Student: How does an antibody grip a surface where acidic and basic side chains sit among hydrophobic ones? The site is on an ArsR family transcriptional regulator, and the binder is an Fv.

Target: MKLKGEEIDRKILEYLEKIPFSATTEMIAKAIGVAWYSAQMHLHKLEKEGKVKFFRIGRQNQWILAGRIKNEVAMLWGNFSKKSLQKH

Starting binder: VH: EVQLQQSGAELVKPGASVKLSCTASGFTFTSFSMHWVKQRPEQGLEWIGRIMVEFGDVKYDPKFQGKATITADTSSNSAYLQLSSLTSEDTAVYYCSRNSNGVPLVYWGQGTLVTVSA VL: DIQMTQSPSSLSASLGGKVTITCKASQDISDFLAWYQHKPGKGPRLLIHYANRRVPGIPSRFSGSGSGRDYSFSISNLEPEDIATYYCLQYNDSDTFGGGTKLEIK

Predicted structure:
């Protein structure tokens, strides 16, 4: 079944809301059931719209919701660090 | 400090509608989803639905489809729950709640009591 | 939609004792499960998220475990303040609360 573009965007944001930190493009593509390139294209669209933030660790693209609140991470996840973002 | 301030108690007649509000402060309102939860003493907690504020995208539990309408207004940092065709089954406390960073329903409003009485 | 079956619906235990509450999902929820404490006149309080992660500040006598469809929540060394109704919540697809467990301490 082919997902509409807006549905892909919403599934990306829904997934990022329920994971603790960041996800790779591969993780997102698998979670929402689309090809890697489709996820990447929509993630860049969402980044341009200011809804997600991108960063790179080695060769991996990492994505988080733009509204992440650093102090809430500490309050809710305890001793997690920026390194923990890569595990999800 | 994240705060969710809910509107006051409502006493309404069967068949009417009511609109509850939840005003947010202390965070970027458009960056999160706002959820509504029904609490009845004998039936526990029931998730009603949520709105992804940025998109205006709403998802409901099937039990509340057609009963509940969730909206948001970014100019007032407020989310709303409208309940239609009220019956005694709608008598409950209604909470708004916000998620955070991969964690569900972390911040809660104080609750709004709705009483449906003839 | 995902159904959550929480057991037992009520239980009574002694101070200093241990209780265990279970939740079973109708499908795999991939550890997207939280546990809440609810006392009258207050909003629910998040204790545990992502199956087994305590919110910092929550005492270690509260614990969560499980995977897939089957999840458990335990309170050890019971204290009077633990009198409450406890709920699981799945958040894998939409949100669904379990039916709740009223805990009494005798």
């Amino acid at each position: 079944m082919k997902l509409k573009g807006e549905e892909i965007d919403r599934k990306i944001l829904e997934y990022l809301e329920k994971i603790p930190f960041s996800a790779t493009t591969e993780m997102i593509a698998k979670a929402i059931g689309v090809a890697w390139y489709s996820a990447q294209m929509h993630l860049h669209k969402l980044e341009k719209e200011g809804k997600v933030k991108f960063f790179r660790i080695g060769r991996q693209n990492q994505w988080i919701l733009a509204g992440r609140i650093k102090n809430e991470v500490a309050m809710l996840w305890g001793n997690f660090s920026k390194k923990s973002l890569q595990k999800h | 400090e994240v705060q969710l301030q809910q509107s006051g108690a409502e006493l309404v007649k069967p068949g009417a509608s009511v609109k509850l509000s939840c005003t947010a402060s202390g965070f970027t309102f458009t960056s999160f989803s706002m959820h509504w939860v029904k609490q009845r003493p004998e039936q526990g907690l029931e998730w009603i639905g949520r709105i992804m504020v940025e998109f205006g995208d709403v998802k409901y539990d099937p039990k509340f489809q057609g009963k509940a309408t969730i909206t948001a207004d970014t100019s007032s940092n407020s989310a709303y729950l409208q309940l239609s065709s009220l019956t005694s089954e709608d008598t409950a406390v209604y909470y708004c709640s916000r998620n955070s960073n991969g964690v569900p329903l972390v911040y809660w409003g104080q609750g709004t009591l709705v009483t449906v009485s003839a | 939609d995902i159904q959550m079956t929480q057991s037992p619906s009520s239980l009574s235990a002694s101070l200093g004792g241990k209780v265990t509450i279970t939740c079973k999902a109708s499908q795999d929820i991939s550890d997207f499960l939280a546990w809440y404490q609810h006392k009258p006149g207050k909003g629910p309080r998040l204790l545990i998220h992502y199956a087994n992660r305590r919110v910092p500040g929550i005492p270690s006598r509260f614990s969560g475990s499980g995977s897939g469809r089957d999840y458990s929540f335990s309170i050890s060394n019971l204290e009077p303040e633990d009198i409450a109704t406890y709920y699981c919540l799945q958040y894998n697809d939409s949100d669904t609360f379990g039916g709740g467990t009223k805990l009494e301490i005798k």

Tutor: It has to suit the charges while covering the nonpolar patches. Every structure and outcome here is computed, with no binding measurements behind it. Numbering is sequential along each chain; binder residues are marked heavy or light, and the rest are the target's. Initially, heavy R50 pairs with E14, heavy D57 with R10, and light F32 rests on K18 and I19.

Student: Do heavy F32Y, E54S and V103K together make it bind better?

Tutor: Yes, predicted binding goes up. Heavy Y32 only grazes E17, as phenylalanine did, while heavy S54 gives up K51 and heavy K103 gives up L76 and W77. But the binder shifts, bringing light Y50 onto P20 and F21, and light R53 onto P20. That new packing may explain the gain, though no single mutation can be credited. This becomes the parent sequence.

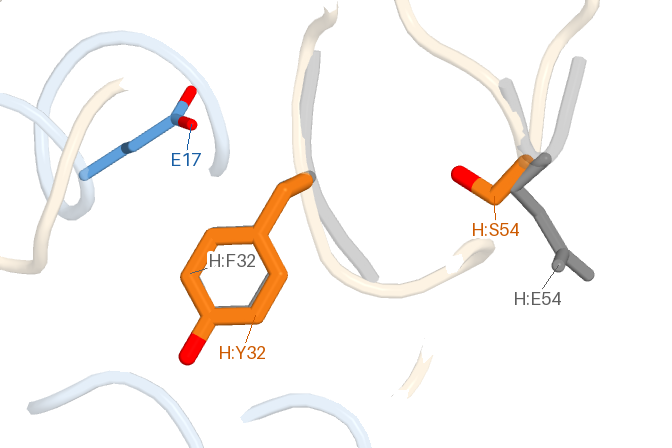
Heavy F32Y and E54S near E17, with the old binder laid onto the new pose; old side chains are gray, new ones orange and target residues blue. Each close-up shows one of several predicted models, with close polar atoms joined by dashes; only those that persist from model to model count as bonds in the text.

Student: Do heavy Y32F and F55G with light Y91I give better affinity than the parent sequence?

Tutor: No, poorer predicted affinity, so the parent stays. Heavy F55 lay against R10 and L13, which glycine cannot cover. Heavy F32 loses touch with E17, light I91 keeps the contact with K18, and the pose moves. Losing the heavy F55 ring is a plausible cause, but it is not isolated.

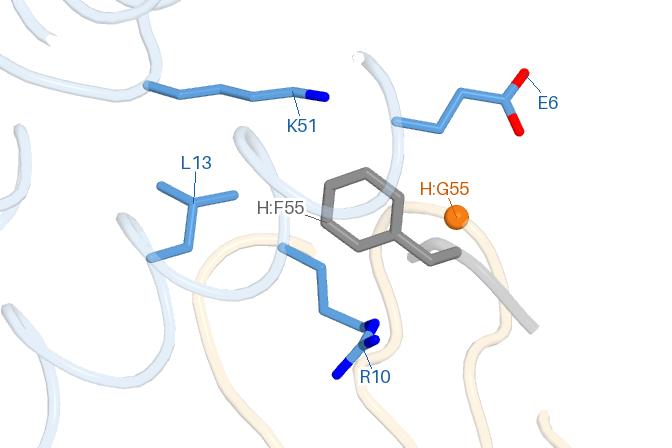
Heavy F55G with target E6, R10, L13 and K51.

Student: With heavy N99D, would you call the variant stronger or weaker?

Tutor: Neither; it is predicted to be comparable, and is not kept. Heavy N99 hydrogen-bonds to E17 and packs against it, whereas aspartate puts a like charge nearby. The contacts don't explain why that costs so little.

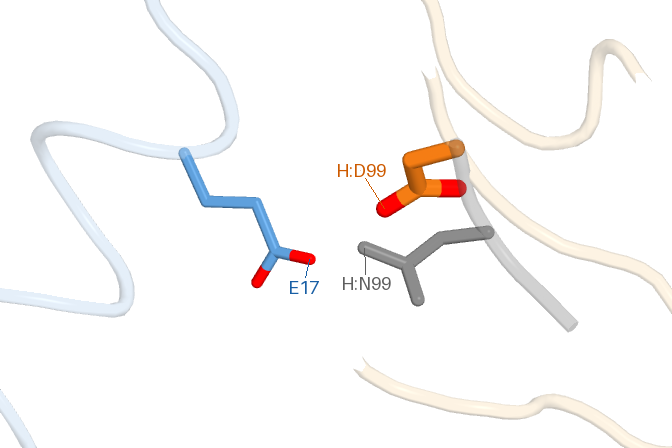
Heavy N99D beside target E17.

Student: Could heavy N101E with light Y50Q weaken the interaction?

Tutor: Yes, the model says it likely does, so both are dropped. Heavy E101 keeps the packing on R68, adds a salt bridge to it and reaches P20. However, light Q50 leaves P20 and F21, and in the shifted pose light F32 loses I19 and light R53 loses P20. The new charge pair apparently cannot repay the lost nonpolar contact.

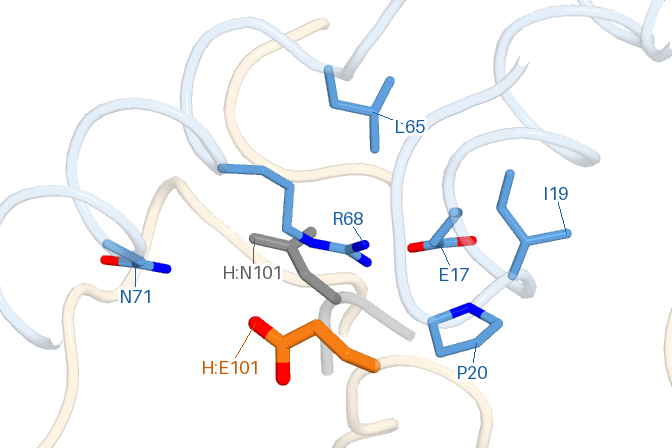
Heavy N101E with target E17, I19, P20, L65, R68 and N71.

Student: Which way does affinity move with heavy R50Y and S100V?

Tutor: Sharply downward in the prediction, and the parent stands. Heavy R50's salt bridge to E14 becomes a neutral hydrogen bond, and heavy F55 comes off R10. Heavy V100 only brushes E17, as serine did. I suspect the missing positive charge opposite E14, although the valine could contribute.

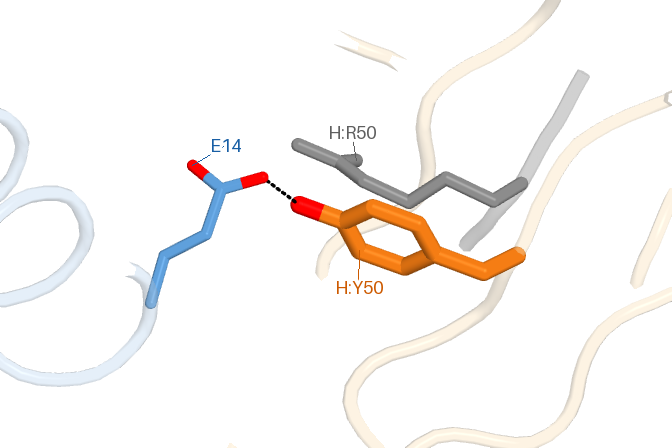
Heavy R50Y facing target E14.

Student: Would the light R53Y variant bind better or worse than the parent?

Tutor: Better, as modelled. The arginine packed on P20, and the tyrosine covers both P20 and L76. A broad aromatic face probably suits these nonpolar residues better than a flexible, charged side chain. The gain belongs to this mutation alone, and it joins the parent sequence.

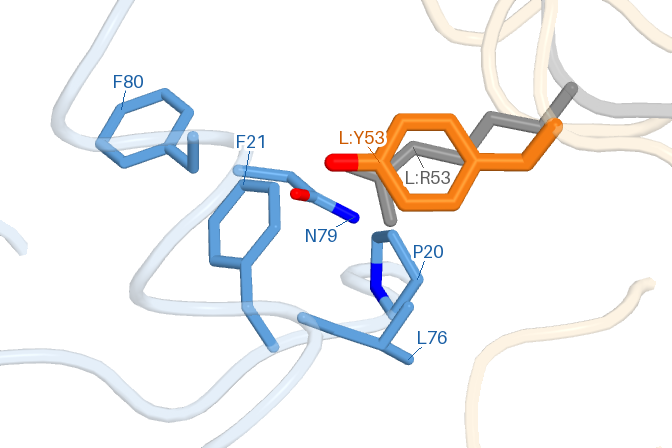
Light R53Y with target P20, F21, L76, N79 and F80.

Student: Do heavy G102E and light F32W improve binding?

Tutor: No, predicted binding is far worse, and neither is kept. In the parent, heavy G102 makes a backbone-to-backbone hydrogen bond with E17, and light F32 lies on K18 and I19. The variant cannot be placed reliably, so its contacts are unknown. Either enlarged residue might crowd the interface.

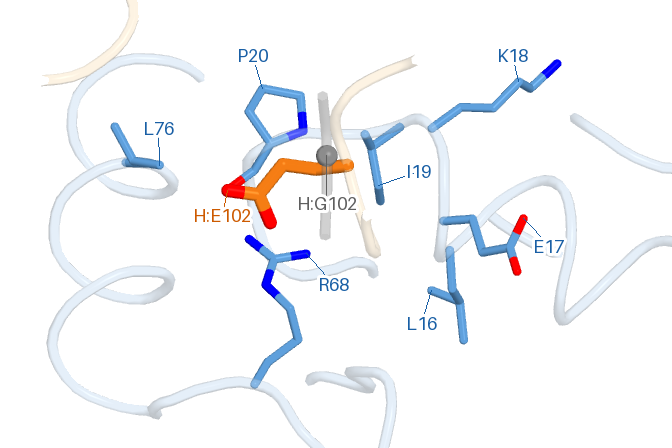
Heavy G102E laid onto the earlier design's pose, with target L16, E17, K18, I19, P20, R68 and L76.

Student: Do heavy F55I and G102R with light F32L raise affinity?

Tutor: No, expected affinity is much poorer, leaving the parent unchanged. Again no trustworthy arrangement emerges. The variant replaces the heavy F55 ring on E6, D9, R10 and L13, the light F32 ring on K18 and I19, and the glycine beside E17. Both charges have now fared badly at heavy 102, hinting at a size problem, though other mutations accompany each.

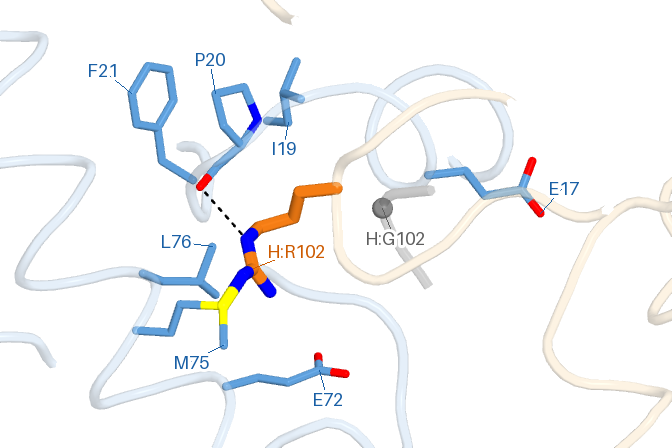
Heavy G102R with target E17, I19, P20, F21, E72, M75 and L76.

Student: Is a variant with heavy T30D and N99F stronger or weaker?

Tutor: Stronger, by prediction, and it becomes the parent sequence. Heavy T30 had no lasting contact, but aspartate settles against G67 and R68. Heavy F99 trades a hydrogen bond to E17 for packing on E17 and K18, whose side chains have nonpolar stems. Heavy F29 gains a backbone hydrogen bond with G67, and heavy Y32 gains one to E17 plus packing on L13, while heavy G102 loses its bond to E17. The two mutations share the credit.

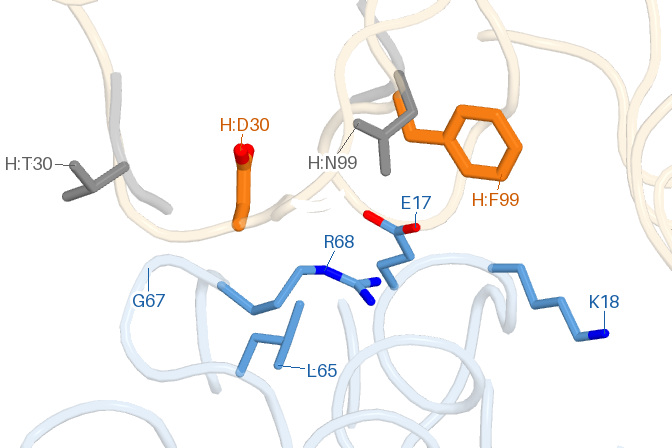
Heavy N99F and T30D with target E17, K18, L65, G67 and R68.

Student: Could heavy D57H and F99L weaken the interaction?

Tutor: Unlikely; it is predicted to stay similar, and the parent is retained. Heavy H57 still packs on R10 without the salt bridge, and heavy L99 covers E17 and K18 as phenylalanine did. Unless opposing effects cancel, neither that salt bridge nor a ring at heavy 99 seems essential.

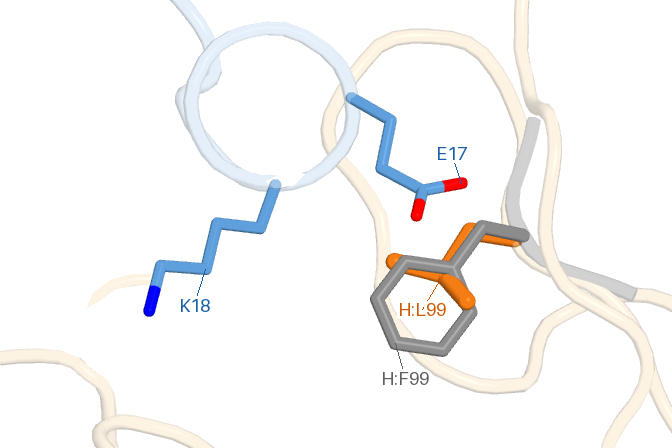
Heavy F99L against target E17 and K18.

Student: Where does affinity go with heavy Y32F, S54N and F99S?

Tutor: Downward, the model says, so none is carried forward. Heavy F32 keeps tyrosine's packing on L13, K51 and L65 and its backbone bond to E17. Heavy 54 stays clear of the target either way. The visible loss is at heavy S99, which leaves K18 and hardly reaches E17. Since leucine appears tolerated, nonpolar bulk probably matters there.

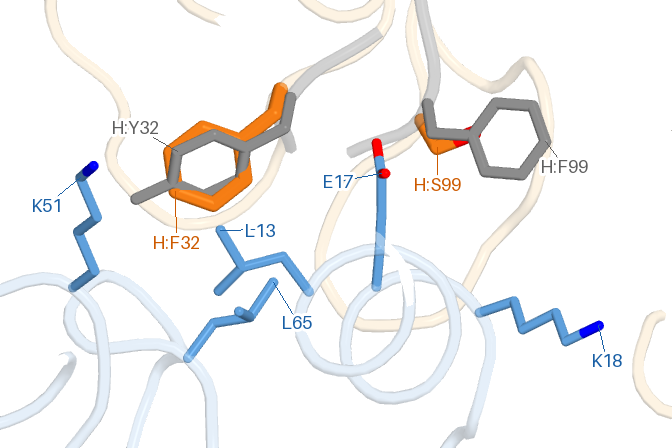
Heavy Y32F and F99S with target L13, E17, K18, K51 and L65.

Student: Would heavy D57E with G102T bind better or worse than the parent?

Tutor: Far worse in the prediction, so the parent remains. Heavy E57 preserves the packing and salt bridge with R10. Heavy G102 only skimmed E17 through P20 and R68, whereas threonine presses on I19, P20 and R68. Heavy D30 loses its packing on R68, and heavy N101 its hydrogen bond there. The threonine looks the likelier cause.

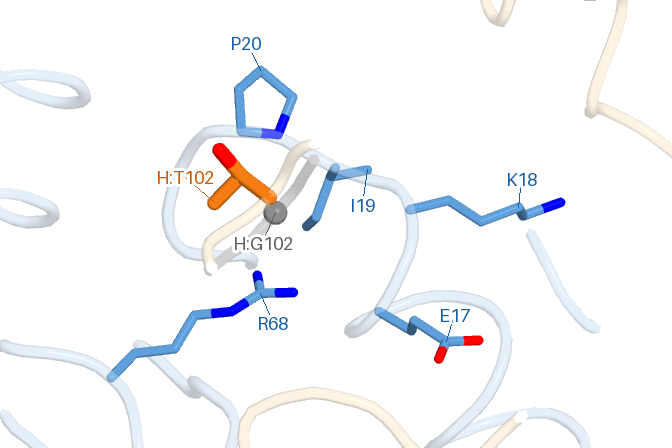
Heavy G102T among target E17, K18, I19, P20 and R68.

Student: Does light N92Y make it bind better?

Tutor: No, predicted binding stays about the same, and it is not adopted. Both residues hydrogen-bond to K18 through their backbone, which presumably explains why the side chain matters little.

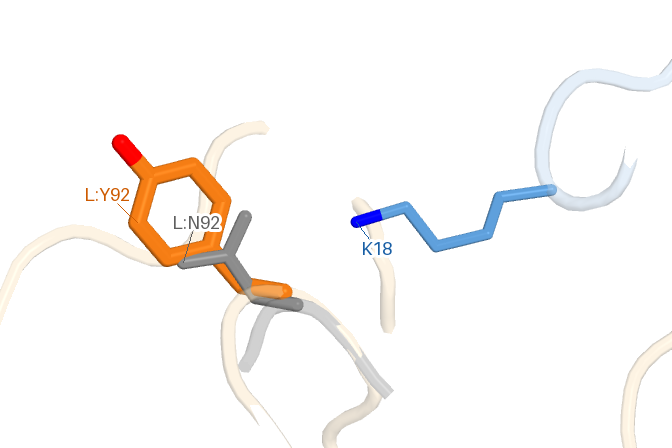
Light N92Y near target K18.

Student: Does heavy G102L give better affinity?

Tutor: No, computed affinity is far poorer, and glycine stays. Where glycine made only glancing contacts, leucine packs on R68, E72 and V73. Meanwhile heavy F29 loses its backbone bond with G67, and heavy D30 comes off G67 and R68. This mutation acts alone, and suggests that bulk here pries the neighboring loop away, consistent with the other replacements of this glycine.

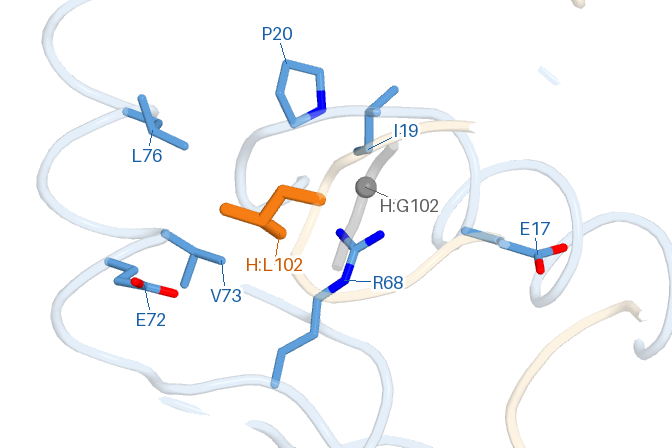
Heavy G102L with target E17, I19, P20, R68, E72, V73 and L76.

Student: Would heavy K59Y make a stronger or weaker binder?

Tutor: Neither; the prediction is comparable, so the parent holds. Heavy K59 put a positive charge near R10, while tyrosine hydrogen-bonds to it, and heavy R50 no longer sits close to R10 either. That sounds favorable, and the contacts don't explain the absence of a gain.

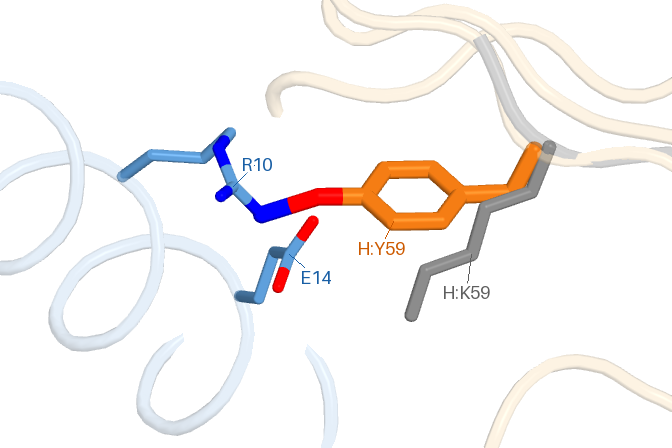
Heavy K59Y with target R10 and E14.

Student: Which design is best overall?

Tutor: The one with heavy T30D, F32Y, E54S, N99F and V103K, plus light R53Y. It is predicted to bind far better than the start, with a confidently modelled interface.

Final binder: VH: EVQLQQSGAELVKPGASVKLSCTASGFTFDSYSMHWVKQRPEQGLEWIGRIMVSFGDVKYDPKFQGKATITADTSSNSAYLQLSSLTSEDTAVYYCSRFSNGKPLVYWGQGTLVTVSA VL: DIQMTQSPSSLSASLGGKVTITCKASQDISDFLAWYQHKPGKGPRLLIHYANYRVPGIPSRFSGSGSGRDYSFSISNLEPEDIATYYCLQYNDSDTFGGGTKLEIK

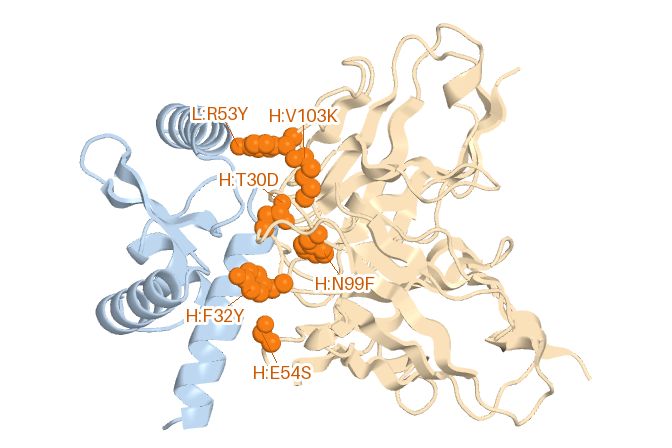
The final complex, with the target pale blue, the binder pale orange and side chains that differ from the start as orange spheres.

Student: So what does this target want from a binder?

Tutor: The predictions favor aromatic cover on its nonpolar patches: light Y50 and Y53 over P20, F21 and L76, light F32 on K18 and I19, and heavy Y32 and F55 around L13. They favor a sizable hydrophobic residue at heavy 99 against E17 and K18, arginine at heavy 50 opposite E14, and heavy F29, D30 and N101 seated at G67 and R68. Of these preferences, only light Y53 rests on a lone mutation. Heavy 57, heavy 59 and light 92 appear more tolerant.

They argue against stripping the rings from heavy 55 or light 50, putting serine at heavy 99, or expecting an extra salt bridge to make up for lost packing. Most clearly, they favor keeping glycine at heavy 102, where every replacement tried comes with much weaker predicted binding.